# Binder mutations at the interface with a CopG family protein

The target is a bacterial ribbon-helix-helix protein of the CopG family.

Target sequence: MNVSIGERWETYVEALLKTGRYGSASEIVREGLRLVEEREAKLAALRETIDAAIAEDKWHTMEEVEAQLEADLDAWEAKAAKV

Starting minibinder sequence: GYLNNIVMFILKMAASLESLERTKAGRELVKKAAESKSEEAIKEAFRNFLKVNLGAEDGLSEDEVEDFVKENYDLNVDLEKGIISVTPK

Modelled complex:
Amino acid sequence: MNVSIGERWETYVEALLKTGRYGSASEIVREGLRLVEEREAKLAALRETIDAAIAEDKWHTMEEVEAQLEADLDAWEAKAAKV
Amino acid sequence: GYLNNIVMFILKMAASLESLERTKAGRELVKKAAESKSEEAIKEAFRNFLKVNLGAEDGLSEDEVEDFVKENYDLNVDLEKGIISVTPK
Repeated sequence: MNVSIGERWETYVEALLKTGRYGSASEIVREGLRLVEEREAKLAALRETIDAAIAEDKWHTMEEVEAQLEADLDAWEAKAAKV
Repeated sequence: GYLNNIVMFILKMAASLESLERTKAGRELVKKAAESKSEEAIKEAFRNFLKVNLGAEDGLSEDEVEDFVKENYDLNVDLEKGIISVTPK
């Protein structure tokens, strides 16, 4: 499996190999892909949250939001008091 | 408005008292910006609300959230209706 990544990234990979933290260029690439995969999953979750809020059929009033915030805060305070 | 809907979805995901208080504070800042009747002030307050509040819930940095929102969504303000509109690019 041969991949050309350009001089900038080849130089960077060489520098990382000199640190001794990685055993091969392949290891560096696999770790990089794992990190990309993790970040892409987080961005997908963010998109789903925003799109769901946009698509919600019911528009929440200011009063509903305020009531829910206060109820949630009260519930958390009640849990903390029991601990 | 979309602010209220986003707050409700964040509340469904909230995992801590700190998260709830951050959401409440951010919402109040957007409401205060709305009093200015300045579309740019309202947009900035709303972007900051998203940056601060959604990043923590999804494990993203504030910069990652800001970049993602700017790249993927348009914000519009309807001052007459008091609505912040969010539309995908």

All structures and outcomes described here are computed predictions that no measurement has verified.

## The binder's core and amino terminus

The first binder mutant, p.Leu11Ile with p.Tyr73Val, is predicted to associate less readily than the starting design, which is the initial reference. Originally, Leu11 rests on target Gln68 and Leu69, while Tyr73 covers target Ile50 and Ile54 and hydrogen-bonds to target Asp51. The mutant cannot be placed reliably, so its contacts are unknown and neither mutation can be singled out.

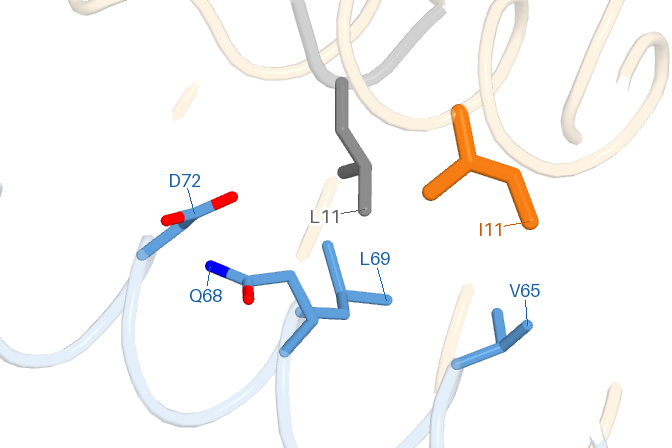
Binder p.Leu11Ile beside target Val65, Gln68, Leu69 and Asp72, with the old side chain gray, the new one orange and target residues blue. Here and below, any dashes link polar atoms that lie close in one sampled model; a bond that most other predictions lack is treated as absent in the text.

Following p.Gly1Ile, predicted binding is essentially unaltered, and the reference stays. Glycine only grazes the target, whereas isoleucine lies against target Met62 and forms a backbone hydrogen bond with it. Binder Leu3 gains a bond to the backbone of target His60 as Asn4 loses one, suggesting an exchange of contacts with little net benefit.

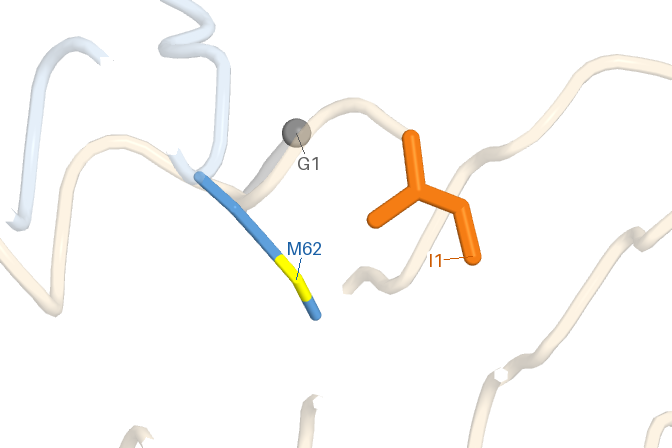
Binder p.Gly1Ile beside target Met62, with the old binder superposed on the new pose.

## The second and third helices and the amino-terminal loop

Together, p.Val30Ile and p.Asp58His stabilize the modelled complex, and this mutant becomes the reference. Position 30 has no persistent target contact in either form. Asp58 scarcely reaches the target, but His58 lies against target Ala45, Leu46 and Thr49, hydrogen-bonding to the alanine backbone and the threonine. A ring that offers both packing and polar bonds plausibly suits this patch, although its contribution is not isolated.

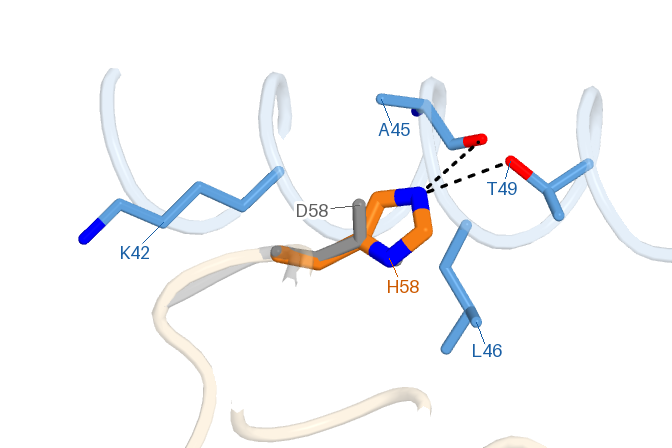
Binder p.Asp58His with target Lys42, Ala45, Leu46 and Thr49.

The p.Arg27Gly mutant is expected to associate more readily than the reference and replaces it. Arginine packs against target Val65 and forms a salt bridge with target Glu66, while glycine merely brushes target Met62. These losses do not explain the improvement. Removing arginine may let the binder settle differently, since its Ile83 and Ser85 gain contact with target Trp59.

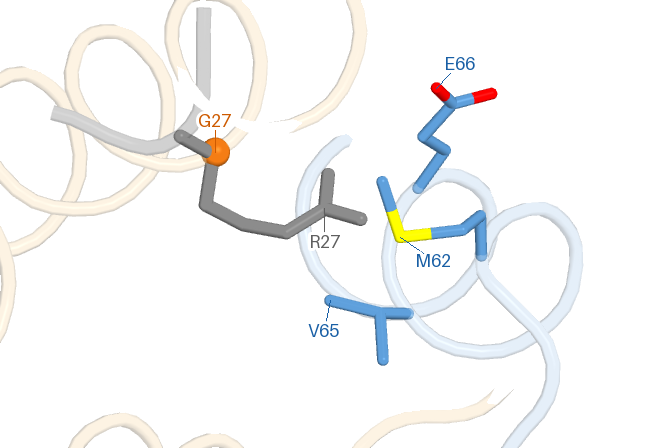
Binder p.Arg27Gly with target Met62, Val65 and Glu66.

Following p.Leu3Lys and p.Asn4Leu, predicted binding is enhanced, and both are carried forward. Leu4 replaces a loosely engaged asparagine and takes over two roles from Leu3: the backbone bond to target His60 and packing against target Met62. Lys3 now lies along target Trp59 and Thr61. The loop appears to shift by one residue, keeping a nonpolar partner for the methionine while engaging more surface.

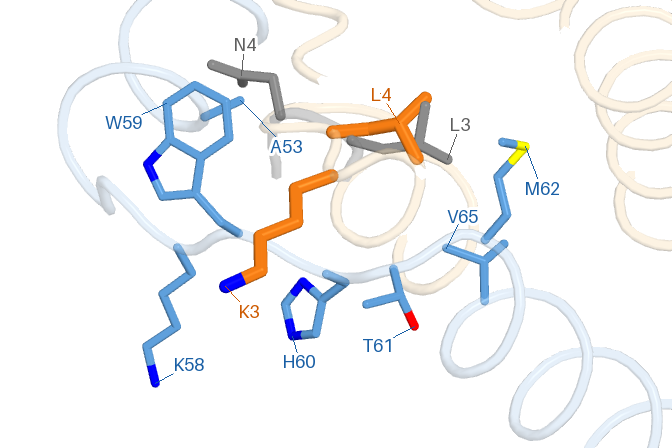
Binder p.Leu3Lys and p.Asn4Leu with target Trp59, His60, Thr61 and Met62.

Combining p.Leu4Pro with p.Leu17Phe strongly destabilizes the modelled complex, and neither is kept. The binder shifts, with Pro4 touching target Lys58 in place of His60 and Met62, and position 17 losing target Trp76. Proline lacks an amide hydrogen and restricts the backbone, which could disrupt the loop's pairing, though the phenylalanine may also contribute.

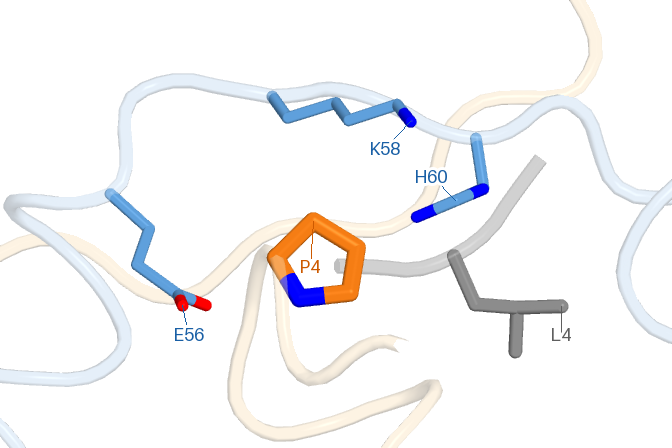
Binder p.Leu4Pro with target Glu56, Lys58 and His60, the old binder superposed on the new pose.

## Nonpolar faces of the target helices

The mutant carrying p.Leu54Val and p.Ile84Val is predicted to associate far less readily and is set aside. Leu54 spans target Leu46 and Ile50, whereas the shorter valine reaches only the former. Position 84 skims target Trp59 in both forms. Lost reach at position 54 is a likely cause, but an effect of Val84 on the binder's fold cannot be excluded.

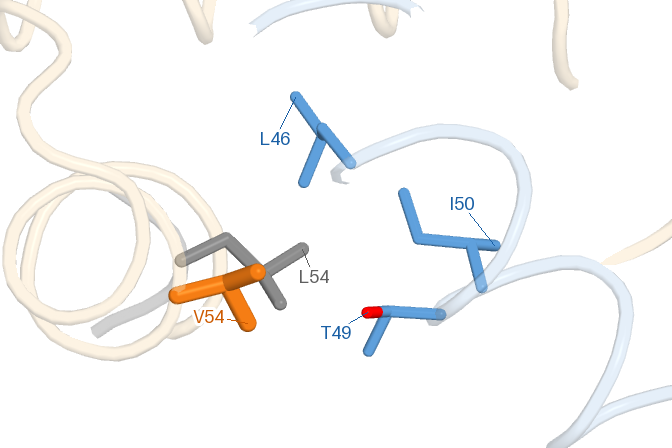
Binder p.Leu54Val with target Leu46, Thr49 and Ile50.

Following p.Ala34Glu and p.Leu54Ile, computed binding is reduced, so the reference stands. Position 34 makes no stable target contact before or after. Ile54 retains target Leu46 and Ile50, yet other contacts lapse, including that of binder Ile6 with target Ile50. Branching near the backbone may fit position 54 poorly, or the added charge may carry a cost.

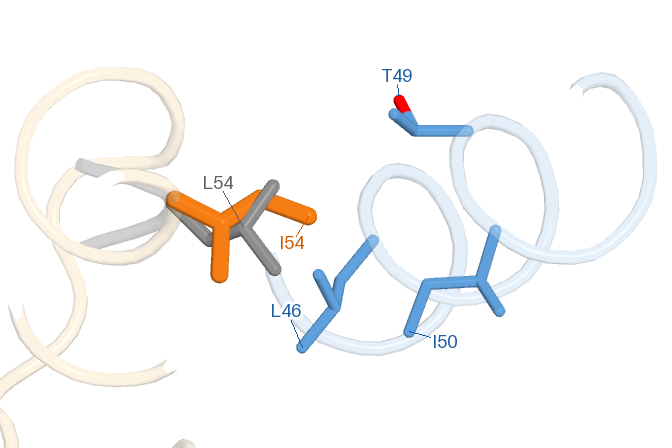
Binder p.Leu54Ile with target Leu46, Thr49 and Ile50.

The mutation p.Leu11Phe leaves the predicted stability of the complex about the same and is not adopted. Phenylalanine preserves leucine's contacts with target Gln68 and Leu69 and extends to target Asp72. The site seems to accommodate a ring without rewarding it.

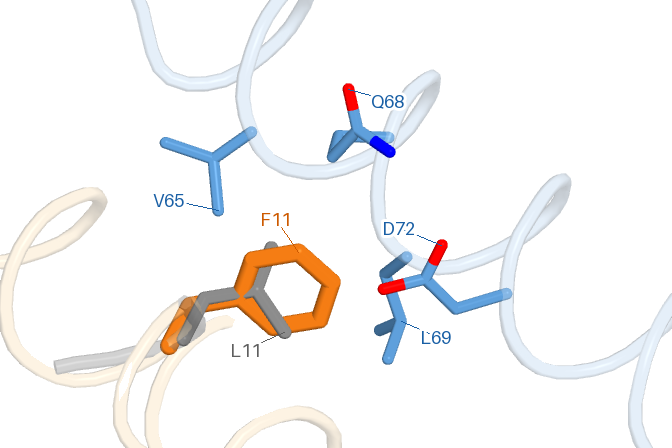
Binder p.Leu11Phe with target Val65, Gln68, Leu69 and Asp72.

## The binder's loops and strands

The mutant with p.Asn5Tyr and p.Leu60Glu is expected to associate much less readily and is discarded. Tyr5 keeps asparagine's contact with target Trp59 and adds target Thr61. Leu60 covers target Lys42, Leu43 and Leu46, but glutamate retains only the lysine. A carboxylate probably suits these leucines poorly, although binder Ile6, next to the other mutation, also loses its packing.

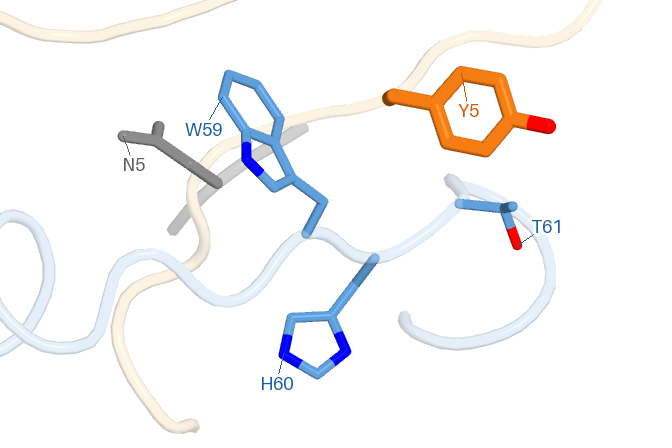
Binder p.Asn5Tyr with target Trp59, His60 and Thr61, the old binder superposed on the new pose.

Following p.Tyr2Ile and p.Asn5Val, predicted binding is reduced, and the reference is retained. Ile2 keeps the backbone bond to target Met62 and adds packing there, while Val5 still meets target Trp59. These local contacts do not explain the decline. Changes elsewhere may matter, as binder Glu28 approaches the like charge of target Glu66 and binder Phe9 loses target Glu56.

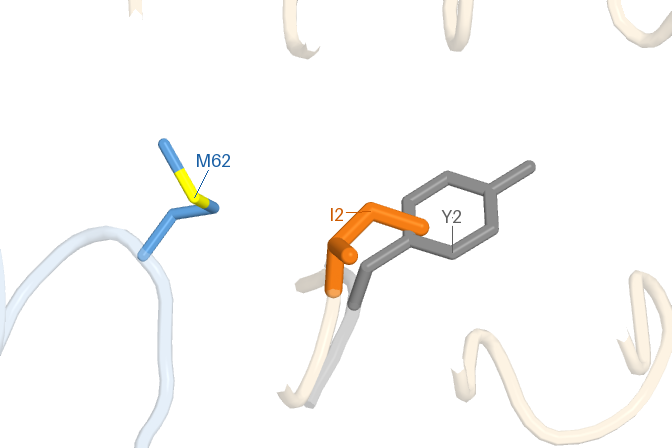
Binder p.Tyr2Ile beside target Met62.

Pairing p.Tyr73Trp with p.Pro88Met destabilizes the modelled complex, and both are dropped. Trp73 preserves the hydrogen bond to target Asp51 and the contact with target Ile50, but trades target Ile54 for Arg47. Met88 keeps proline's contact with target Ile54 and adds target Asp51. Binder Val86 loses target Ile50, suggesting that the larger side chains disturb how the strands sit.

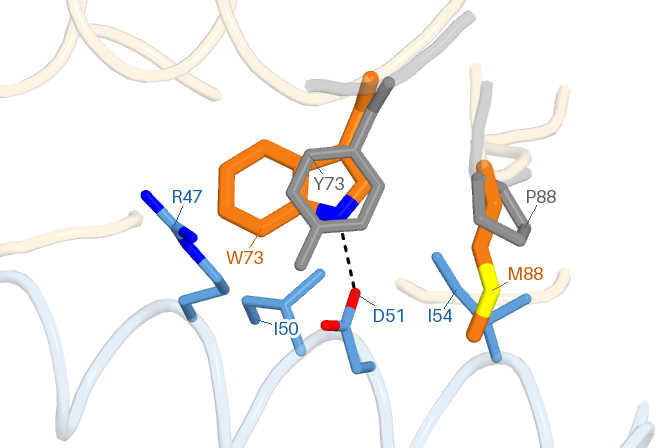
Binder p.Tyr73Trp and p.Pro88Met with target Arg47, Ile50, Asp51 and Ile54.

## The target's Met62 to Trp76 helix and adjoining loop

The mutant bearing p.Lys31Met and p.Leu60Ile is predicted to associate about as readily as the reference, which stays. Position 31 exchanges a salt bridge with target Glu66 for packing against target Met62. Ile60, like leucine, covers target Lys42, Leu43 and Leu46, consistent with a site that needs nonpolar character more than an exact shape.

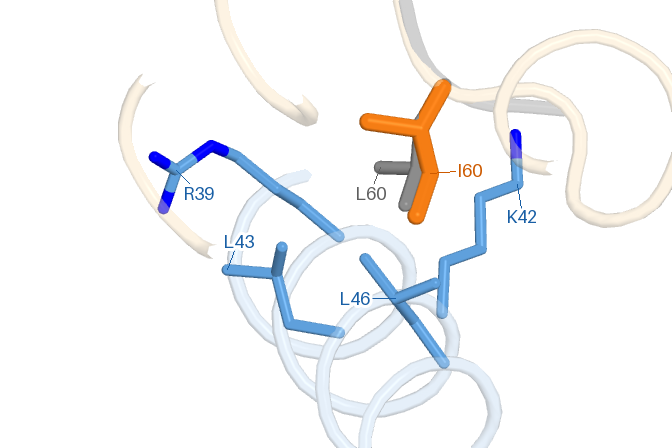
Binder p.Leu60Ile with target Arg39, Lys42, Leu43 and Leu46.

Following p.Tyr2Ile and p.Leu17Phe, computed binding is reduced, and neither is retained. Ile2 maintains the backbone bond to target Met62, and Phe17 adds target Leu73 to the existing contact with target Trp76. The contacts offer no clear explanation. Both mutations also occur in earlier unfavorable pairs, but neither is examined alone.

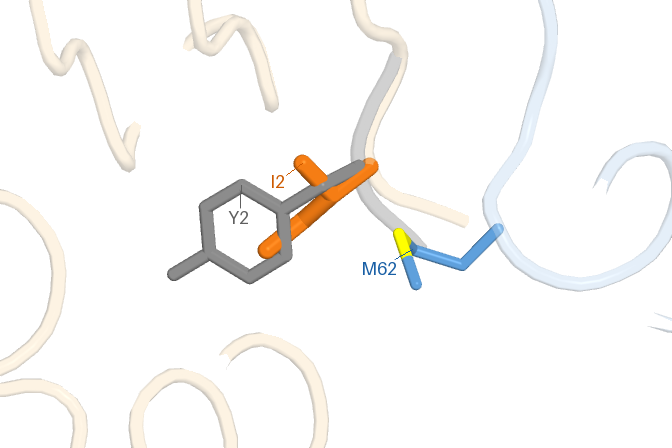
Binder p.Tyr2Ile next to target Met62.

Introducing p.Lys3Leu and p.Gly27Leu stabilizes the predicted complex and sets a new reference. The restored Leu3 touches target Trp59 and Thr61, as lysine does. Where glycine makes no lasting contact, Leu27 lies against target Val65 and Glu66. Filling this space with an uncharged side chain is a plausible benefit, though the two mutations cannot be separated.

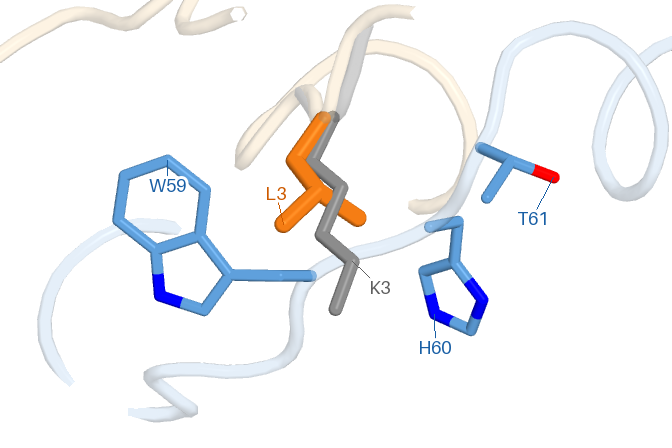
Binder p.Lys3Leu with target Trp59, His60 and Thr61.

The mutant with p.Leu4Tyr and p.Met8Lys is expected to associate less readily and is not kept. Tyr4 preserves the interactions with target His60 and Met62, but binder Tyr2 loses its hold on that methionine. Met8 spans target His60, Glu64, Val65 and Gln68, whereas lysine reaches only the histidine and glutamine. Crowding in the loop and a charge near the valine could each contribute.

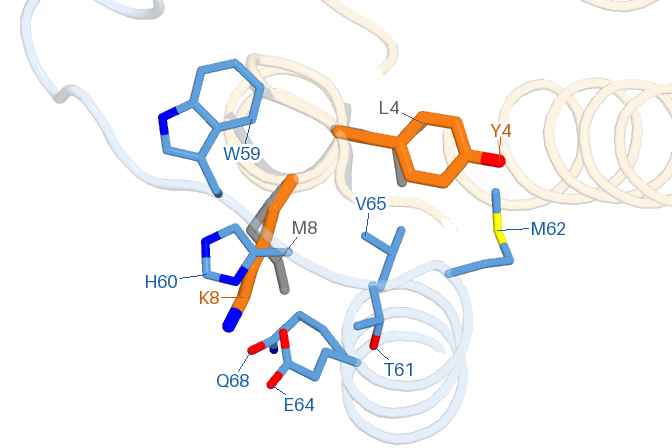
Binder p.Leu4Tyr and p.Met8Lys with target His60, Met62, Glu64, Val65 and Gln68.

Following p.Lys31Leu and p.Glu64Ala, predicted binding is essentially unaltered, and the reference remains. Leu31 still contacts target Met62 and Glu66 but cannot form lysine's salt bridge. Ala64 gives up the bridge to target Arg39 and hardly reaches it. These ion pairs seem to add little, perhaps because water competes for their charges.

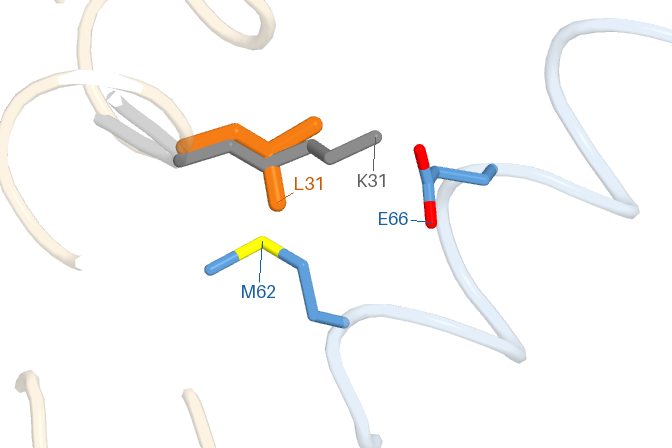
Binder p.Lys31Leu with target Met62 and Glu66.

## The interface as a whole

The best design carries p.Asn4Leu, p.Arg27Leu, p.Val30Ile and p.Asp58His, and is predicted to bind far better than the start, with a confidently modelled interface.

Its sequence is: GYLLNIVMFILKMAASLESLERTKAGLELIKKAAESKSEEAIKEAFRNFLKVNLGAEHGLSEDEVEDFVKENYDLNVDLEKGIISVTPK

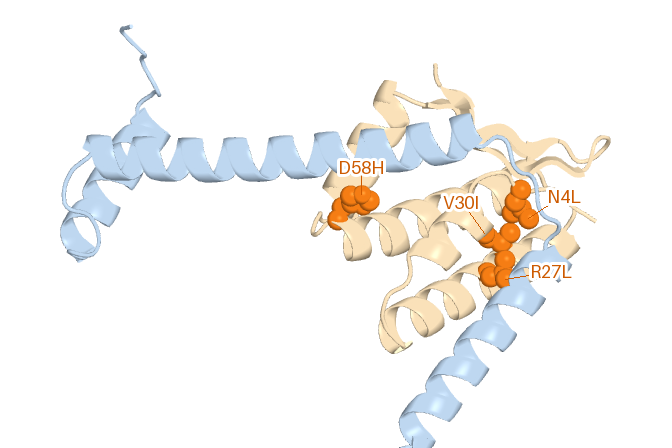
The final complex, with the target pale blue, the binder pale orange and side chains that differ from the start as orange spheres.

The predictions favor nonpolar coverage of both contacted target helices. Target Leu43, Leu46, Ile50 and Ile54 are covered by binder Leu54, Phe68, Tyr73 and Val86, with leucine or isoleucine at position 60. Along this surface, binder His58 and Tyr73 combine ring packing with hydrogen bonds. The other helix, from target Met62 to Trp76, is met by binder Met8 and leucines at positions 11, 17, 20 and 27. Between the helices, the models favor backbone pairing of binder positions 2 and 4 with target Met62 and His60, respectively, with leucine at position 4.

Arginine at binder position 27 is disfavored, and the salt bridges from positions 31 and 64 appear dispensable. The remaining cautions rest on paired mutations and are less certain. Within the binder, the predictions argue against proline at position 4, isoleucine at 2, valine or isoleucine at 54, lysine at 8, glutamate at 60, and larger aromatic side chains at 4, 17 and 73.